The target is an EthD domain-containing protein from Actinomycetes.

Target sequence: MPKLIGLFHRKDGLSAAEFRDYYENHHAPFAMSHFAHLFASYTRNYVDAPYADDGAPSHHDGVDVVTEIVFHDESAMHEMFAMAEQDPSLRGAIAADEAAFMNREANRILLVTDHESSAGPGPAEY

Starting nanobody, numbered sequentially along the chain: QVKLEESGGGSVQTGGSLRLTCAASGRLSFDLAIGWFRQAPGKEREFVSGISFIGRPFGYADSVKGRFTISRDNAKNTVDLQMNSLKPEDTAIYYCAAGFGGFYDTDEDDYDYWGQGTQVTVSS

Predicted starting complex, target first:
């Protein structure tokens, strides 16, 4: 199953809470309304970023969310791109919604191949 | 930041072929869509063809359909435009451009990085 990883950064001026609120309540529902039938899973992993020892955000450019999209198959992934290619209004709406809460220039999207180890039996119980 | 360099331009007779290459370097470029644009003398720059980072061609201008083929080699970080059956109307400066966001547009305003351009001249 093809998998995309999004490494996304919040727009300047947004708090982490504002960023998460927009993603969960606006952008994710928007994406689901168009593409849910193509997704085997859609996960937003918000980074519990370590701050400096005083609790302030550090100066490094941290990723704010790691988004995972797993498609049912290669055809489903290609269909998402085809829908955006064939509909300039949809493509524009996606870009505008991203620009509302993301720093798009900092964002990265990766096409990945998963490798998984078998789960262990868990901690021993006495 | 991304740096784009075009190569492969030149002069050819009508019916000939050229292969343009756009080489991307700098920071991560594998999440970029690449578009080819061209500008003929006295005309506005126009979209020619584009390809996504997953290697899916997303468009061809009507005037080049069936004659031009776009392709991508992620191992080399290059995008090629194979131009066959060239006509005098194809004479232009050809530019490659790169855009973010996973989805791409035929509008030049959505592309953030541009190469310097390469001249293609098709004589009668």
């Amino acid at each position: 199953m093809p998998k995309l990883i999004g490494l996304f950064h919040r727009k300047d001026g947004l708090s982490a809470a504002e960023f998460r609120d927009y993603y969960e309540n606006h952008h994710a529902p928007f994406a689901m309304s168009h593409f849910a039938h193509l997704f085997a899973s859609y996960t937003r992993n918000y980074v519990d970023a370590p701050y400096a020892d005083d609790g302030a955000p550090s100066h490094h450019d941290g990723v704010d969310v790691v988004t995972e999209i797993v498609f049912h198959d290669e055809s489903a992934m290609h269909e998402m791109f085809a829908m955006a290619e064939q509909d300039p209004s949809l493509r524009g709406a996606i870009a505008a919604d991203e620009a509302a809460f993301m720093n798009r220039e900092a964002n990265r999207i990766l096409l990945v191949t998963d490798h998984e180890s078998s789960a262990g039996p868990g901690p021993a119980e006495y | 930041q991304v740096k784009l360099e075009e190569s492969g331009g030149g002069s050819v007779q009508t019916g000939g072929s050229l292969r343009l290459t756009c080489a991307a370097s700098g920071r991560l470029s594998f999440d970029l869509a690449i578009g080819w644009f061209r500008q003929a003398p006295g005309k506005e720059r126009e979209f020619v063809s584009g390809i996504s980072f997953i290697g899916r061609p997303f468009g061809y201008a009507d005037s080049v359909k069936g004659r031009f083929t776009i392709s991508r080699d992620n191992a080399k970080n290059t995008v090629d435009l194979q131009m066959n059956s060239l006509k005098p109307e194809d004479t232009a400066i050809y530019y490659c451009a790169a855009g973010f966001g996973g989805f791409y547009d035929t509008d030049e305003d959505d592309y953030d990085y541009w190469g310097q351009g390469t001249q293609v001249t098709v004589s009668s």

All structures and effects on binding described here are computed, and none has been tested by experiment.

## Design 1: D105E

D105E, in CDR3, is predicted to weaken binding. In the parent, here the starting nanobody, Asp105 lies against target Arg91 and forms a salt bridge with it. Glutamate keeps the charge, yet the model cannot place the variant reliably, which suggests that this ion pair depends on side-chain length. Asp105 stays.

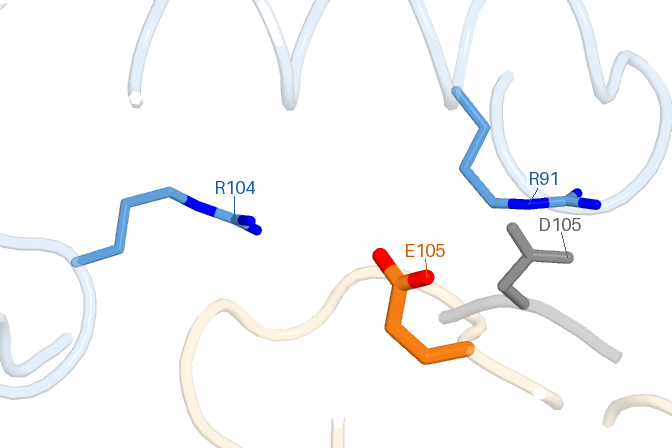
D105E beside target Arg91 and Arg104, with the old side chain gray, the new one orange and target residues blue. These views use one predicted model apiece and draw its polar contacts as dashes; the text counts only contacts that most of the models share.

## Design 2: D31L

The CDR1 substitution D31L is expected to hurt. The parent's Asp31 rests on target strand residues Arg108 and Ile109 and hydrogen-bonds to the Ile109 backbone. A leucine side chain cannot make such a bond, which may be why no convincing complex emerges. Asp31 is kept.

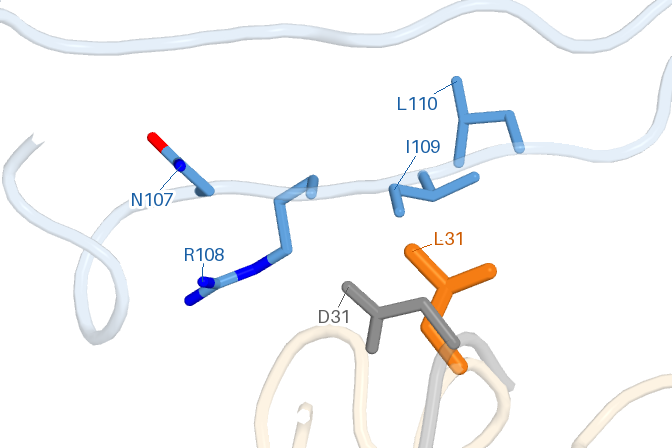
D31L laid onto the parent's pose, beside target Asn107, Arg108, Ile109 and Leu110.

## Design 3: G102L

G102L, in CDR3, leaves predicted binding about the same. Gly102 only grazes target Phe81 and Ile109, whereas leucine packs against both and against Met80. Binder Ser52, Phe53 and Phe103 also pick up contacts. The extra packing brings no evident benefit, and the parent stands.

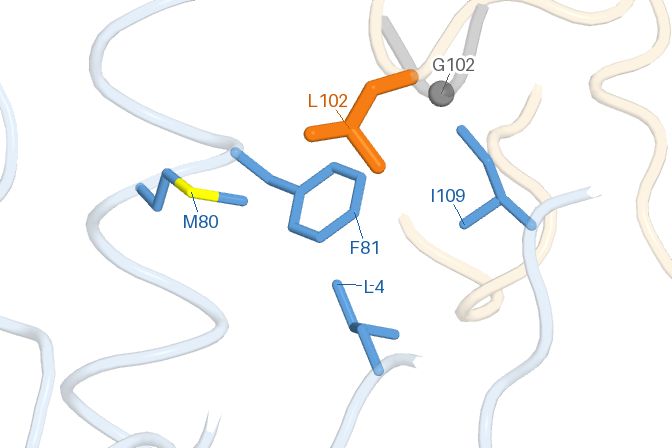
G102L among target Leu4, Met80, Phe81 and Ile109.

## Design 4: F100Y+G102Y

F100Y+G102Y is predicted to be tolerated, without any gain. Tyr100 keeps the phenylalanine's contact with target Glu105 and adds Arg104, while Tyr102 settles on target Ile109. Binder Phe103 trades target Met80 for Arg91. Added bulk in this part of CDR3 again seems to make little difference, and neither substitution is kept.

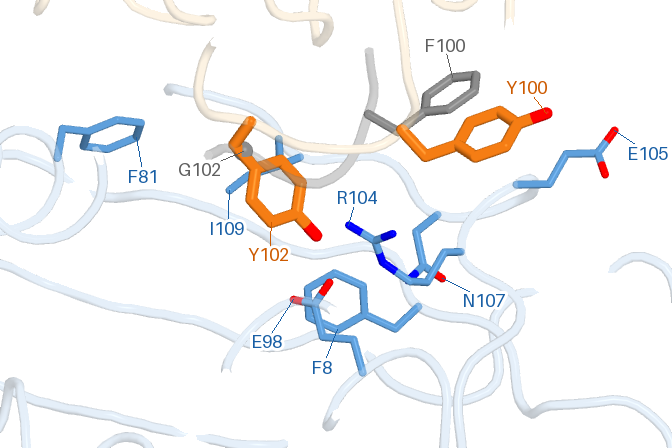
F100Y+G102Y with target residues including Phe81, Arg104, Glu105 and Ile109.

## Design 5: I54F+F100I

With I54F+F100I, the nanobody is less likely to bind, by the model. In the parent, Ile54 of CDR2 contacts target Phe81, and Phe100 contacts target Glu105. The variant's placement is uncertain, so either the larger ring at 54 or the β-branched side chain at 100 could be responsible. Both are dropped.

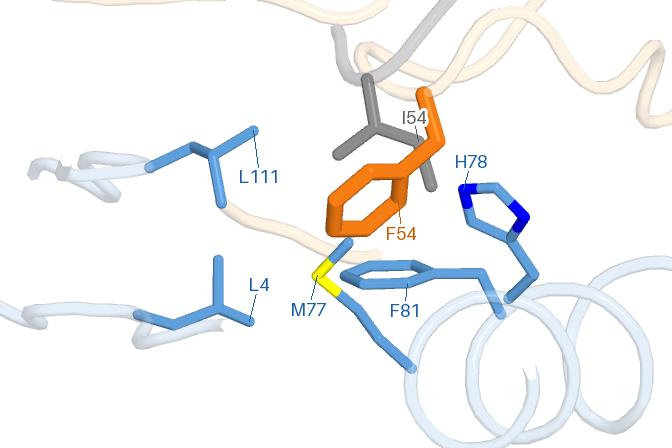
I54F among target Leu4, Met77, His78, Phe81 and Leu111.

## Design 6: F58K

The modelled interaction gets weaker with F58K. Phe58, in CDR2, leans on target Glu85. Lysine could in principle pair with that carboxylate, but the model finds no dependable arrangement for the complex. A flexible charged chain may be a poor replacement for the ring's flat surface, and Phe58 remains.

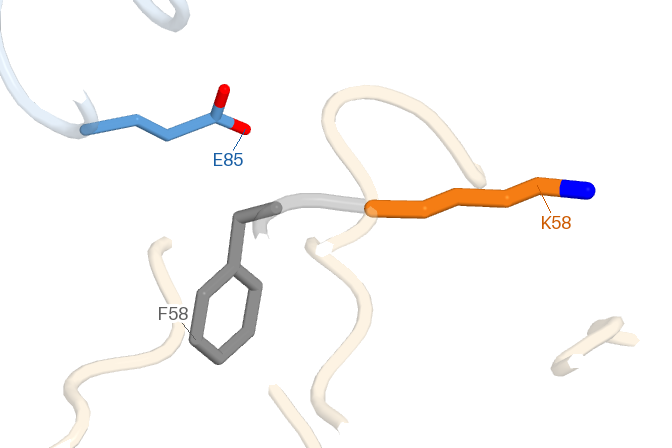
F58K superimposed on the parent's pose, next to target Glu85.

## Design 7: L28T+F100L

L28T+F100L is predicted to strengthen binding. Binder residue 28, in CDR1, has no persistent target contact before or after, while Leu100 touches target Arg104 as well as Glu105.

The CDR2 contacts also shift along the target helix: binder Ile54 gains Met77, Arg56 gains His78 and Pro57 gains Phe81. In exchange, Arg56 gives up target Ala82 and its salt bridge to Glu85, and Phe58 also leaves Glu85. Neither substitution can be credited alone, and the pair becomes the new parent.

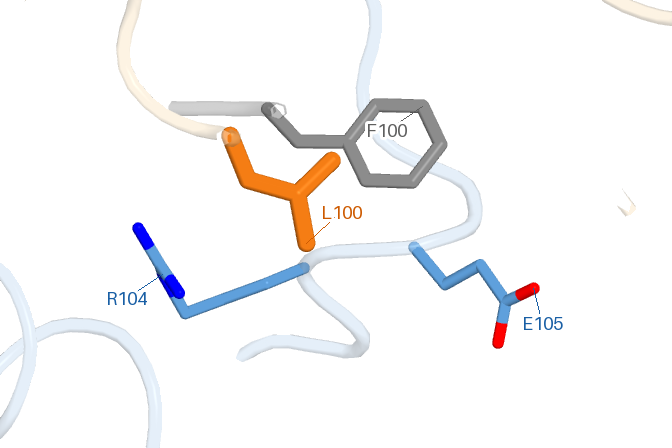
F100L beside target Arg104 and Glu105.

## Design 8: R27Y+D112S

R27Y+D112S is predicted to be severely damaging. The parent's Arg27, in CDR1, lies against target Arg108 despite their like charges, and hydrogen-bonds to the backbone of target Glu105 and Asn107. Binder Asp112 makes no lasting target contact. Losing the arginine's bonds is a plausible cause, but the variant cannot be positioned with confidence and D112S may contribute. The parent is retained.

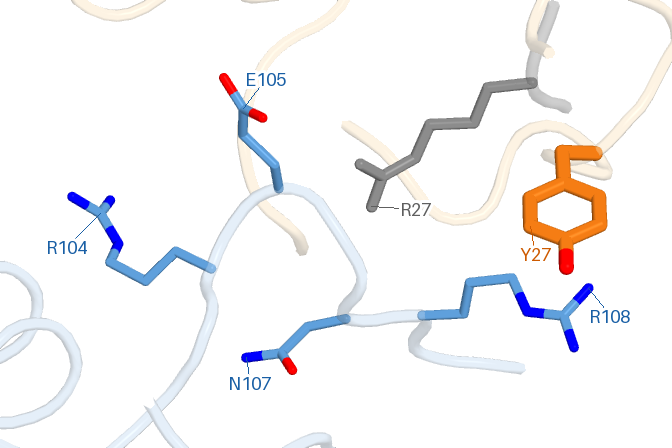
R27Y near target Arg104, Glu105, Asn107 and Arg108.

## Design 9: S52N+F53M

The modelled interaction gets much stronger with S52N+F53M, both in CDR2. Ser52 only brushes target Phe81, whereas Asn52 packs against Phe81 and Glu85 and hydrogen-bonds to the latter. Met53 keeps the phenylalanine's contacts with target Phe81 and Ile109 but loses Leu111.

Over in CDR1, Thr28 gains a hydrogen bond and Asp31 a salt bridge, both to target Arg108. Binder Pro57 loses contact with target Glu85, and binder Asp110 its salt bridge to Arg91. The amide's reach and methionine's flexibility may together let both loops seat better. This design becomes the parent.

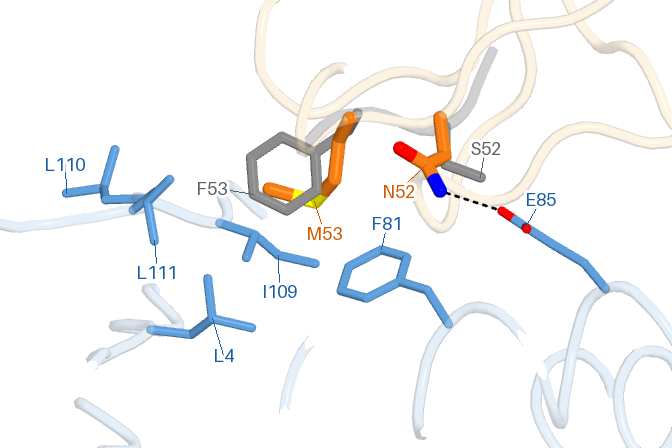
S52N+F53M with target residues including Phe81, Glu85, Ile109 and Leu111.

## Design 10: I54L

I54L is expected to help. Leucine touches the same target helix residues as isoleucine, namely Met77, His78 and Phe81, so the contacts alone do not explain the gain. Moving the branch one carbon away from the backbone may give a better fit to this largely hydrophobic patch. Leu54 is carried forward.

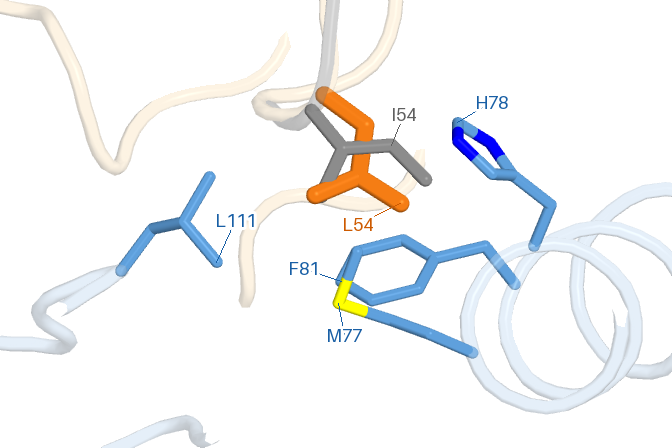
I54L beside target Met77, His78, Phe81 and Leu111.

## Design 11: L54F+Y113Q

L54F+Y113Q is predicted to weaken binding sharply. Phe54 keeps leucine's contacts and adds target Leu111, while Gln113, in CDR3, preserves tyrosine's hydrogen bond to target Glu105. The losses appear at target Arg108, which parts with the hydrogen bond from binder Thr28, the packing from Phe30 and the salt bridge from Asp31. The larger ring might shift the nanobody enough to loosen CDR1, although Y113Q cannot be excluded. Neither is adopted.

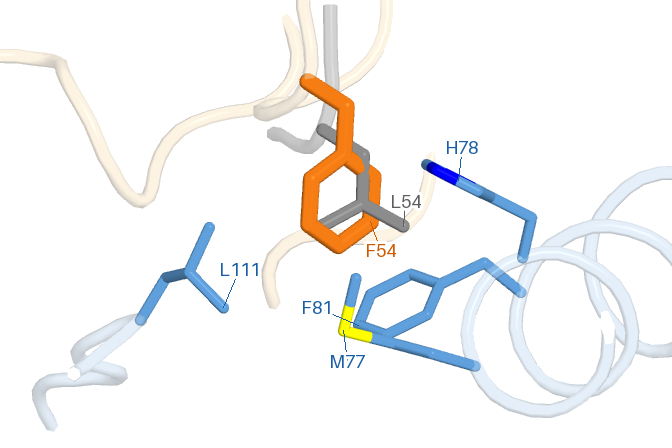
L54F beside target Met77, His78, Phe81 and Leu111.

## Design 12: G101D

G101D, in CDR3, makes binding less likely, by the model. Gly101 has only glancing contact with target Arg104 and Ile109. Asp101 forms a salt bridge with Arg104, as binder Asp112 now does too, but it also sits close to target Glu98. That repulsion, or the loss of glycine's backbone freedom, may outweigh the new ion pairs. Gly101 stays.

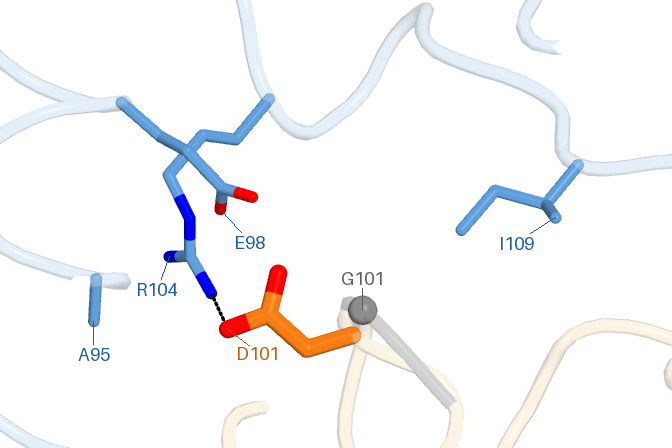
G101D among target Ala95, Glu98, Arg104 and Ile109.

## Design 13: I34V+L54I

I34V+L54I is expected to hurt. Binder residue 34, in CDR1, makes no consistent target contact in either form, and Ile54 still meets target Met77, His78 and Phe81. The result agrees with the preference for leucine in design 10, though I34V could play a part. The parent is unchanged.

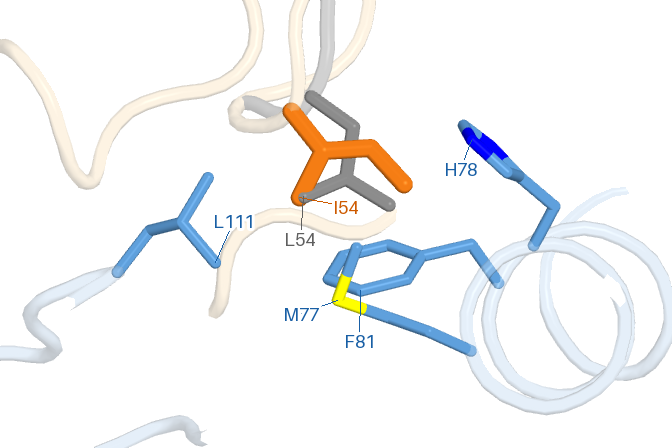
L54I beside target Met77, His78, Phe81 and Leu111.

## Design 14: R27Y+R56T

With R27Y+R56T, the modelled interaction gets far weaker. Tyr27 stays against target Arg108 without the like-charge pairing, and Thr56 hydrogen-bonds to target His78 where arginine simply packs. However, binder Phe30 loses target Arg108 and Leu110, and binder Phe103 exchanges Glu85 for Met80. Both designs with Tyr27 fare badly, hinting that arginine helps position CDR1, but each carries a second substitution. Both arginines are kept.

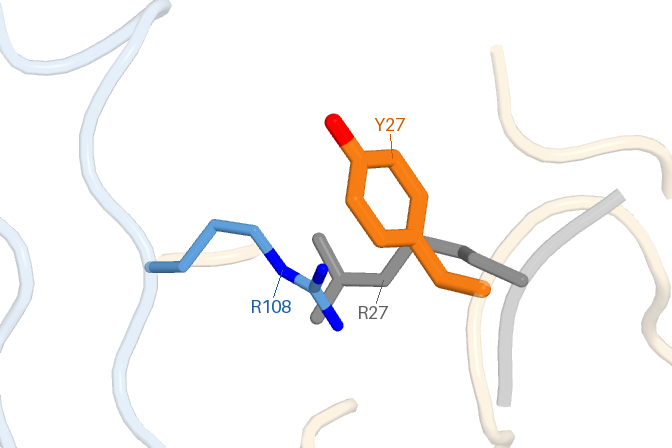
R27Y beside target Arg108, with the parent laid onto the new pose.

## Design 15: T28Q+N52L

T28Q+N52L is predicted to be highly damaging. In the parent, Thr28 hydrogen-bonds to target Arg108, and Asn52 to target Glu85. Leucine cannot replace the amide's bond, and glutamine may be too long to mimic threonine. With no trustworthy placement and both changed together, the cause remains open, and the pair is discarded.

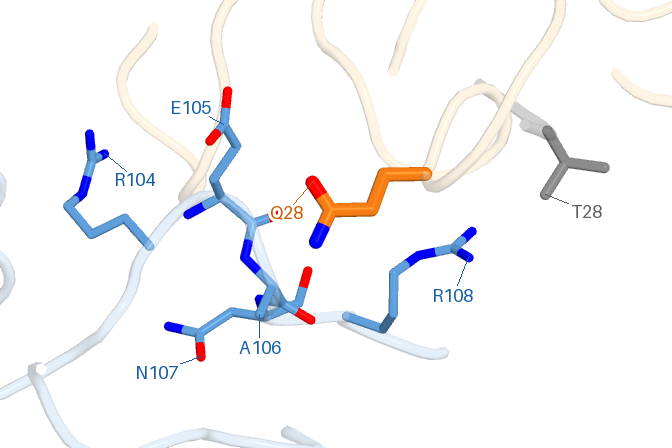
T28Q overlaid on the parent's pose, beside target Arg104 through Arg108.

## What the predictions favor

The best design overall is design 10, which carries L28T+S52N+F53M+I54L+F100L. It has a confidently modelled interface and is predicted to bind much more strongly than the starting nanobody.

Final sequence: QVKLEESGGGSVQTGGSLRLTCAASGRTSFDLAIGWFRQAPGKEREFVSGINMLGRPFGYADSVKGRFTISRDNAKNTVDLQMNSLKPEDTAIYYCAAGLGGFYDTDEDDYDYWGQGTQVTVSS

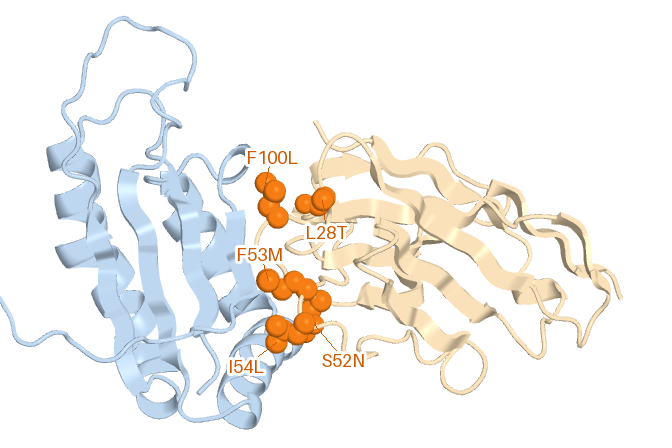
The final complex, with the target pale blue, the binder pale orange and side chains that differ from the start as orange spheres.

Around target Phe81, the predictions favor a CDR2 with a short hydrogen-bonding amide at 52, a flexible hydrophobic methionine at 53 and leucine at 54. Only the advantage of Leu54 is shown in isolation, since Asn52 and Met53 arrive together.

Along the target strand from Arg108 to Leu110, they favor a CDR1 that combines Arg27, the small hydroxyl side chain of Thr28, the ring of Phe30 and the carboxylate of Asp31. In CDR3, the favored design sets Leu100 against target Arg104 and Glu105, the aromatic Phe103 and Tyr104 against the helix bearing Glu85, and the short acid Asp105 against Arg91. Binder Tyr113 adds a hydrogen bond to target Glu105.

The substitutions to avoid, each predicted to hurt on its own, are D31L, F58K, G101D and D105E. Tyrosine at binder position 27, leucine at 52 and phenylalanine at 54 are suspect, though seen only in pairs, and extra bulk at 102 offers no predicted gain. An added contact or salt bridge is not enough in itself: the model appears to prefer side chains that let CDR2 fit the helix while CDR1 keeps its hold on the strand.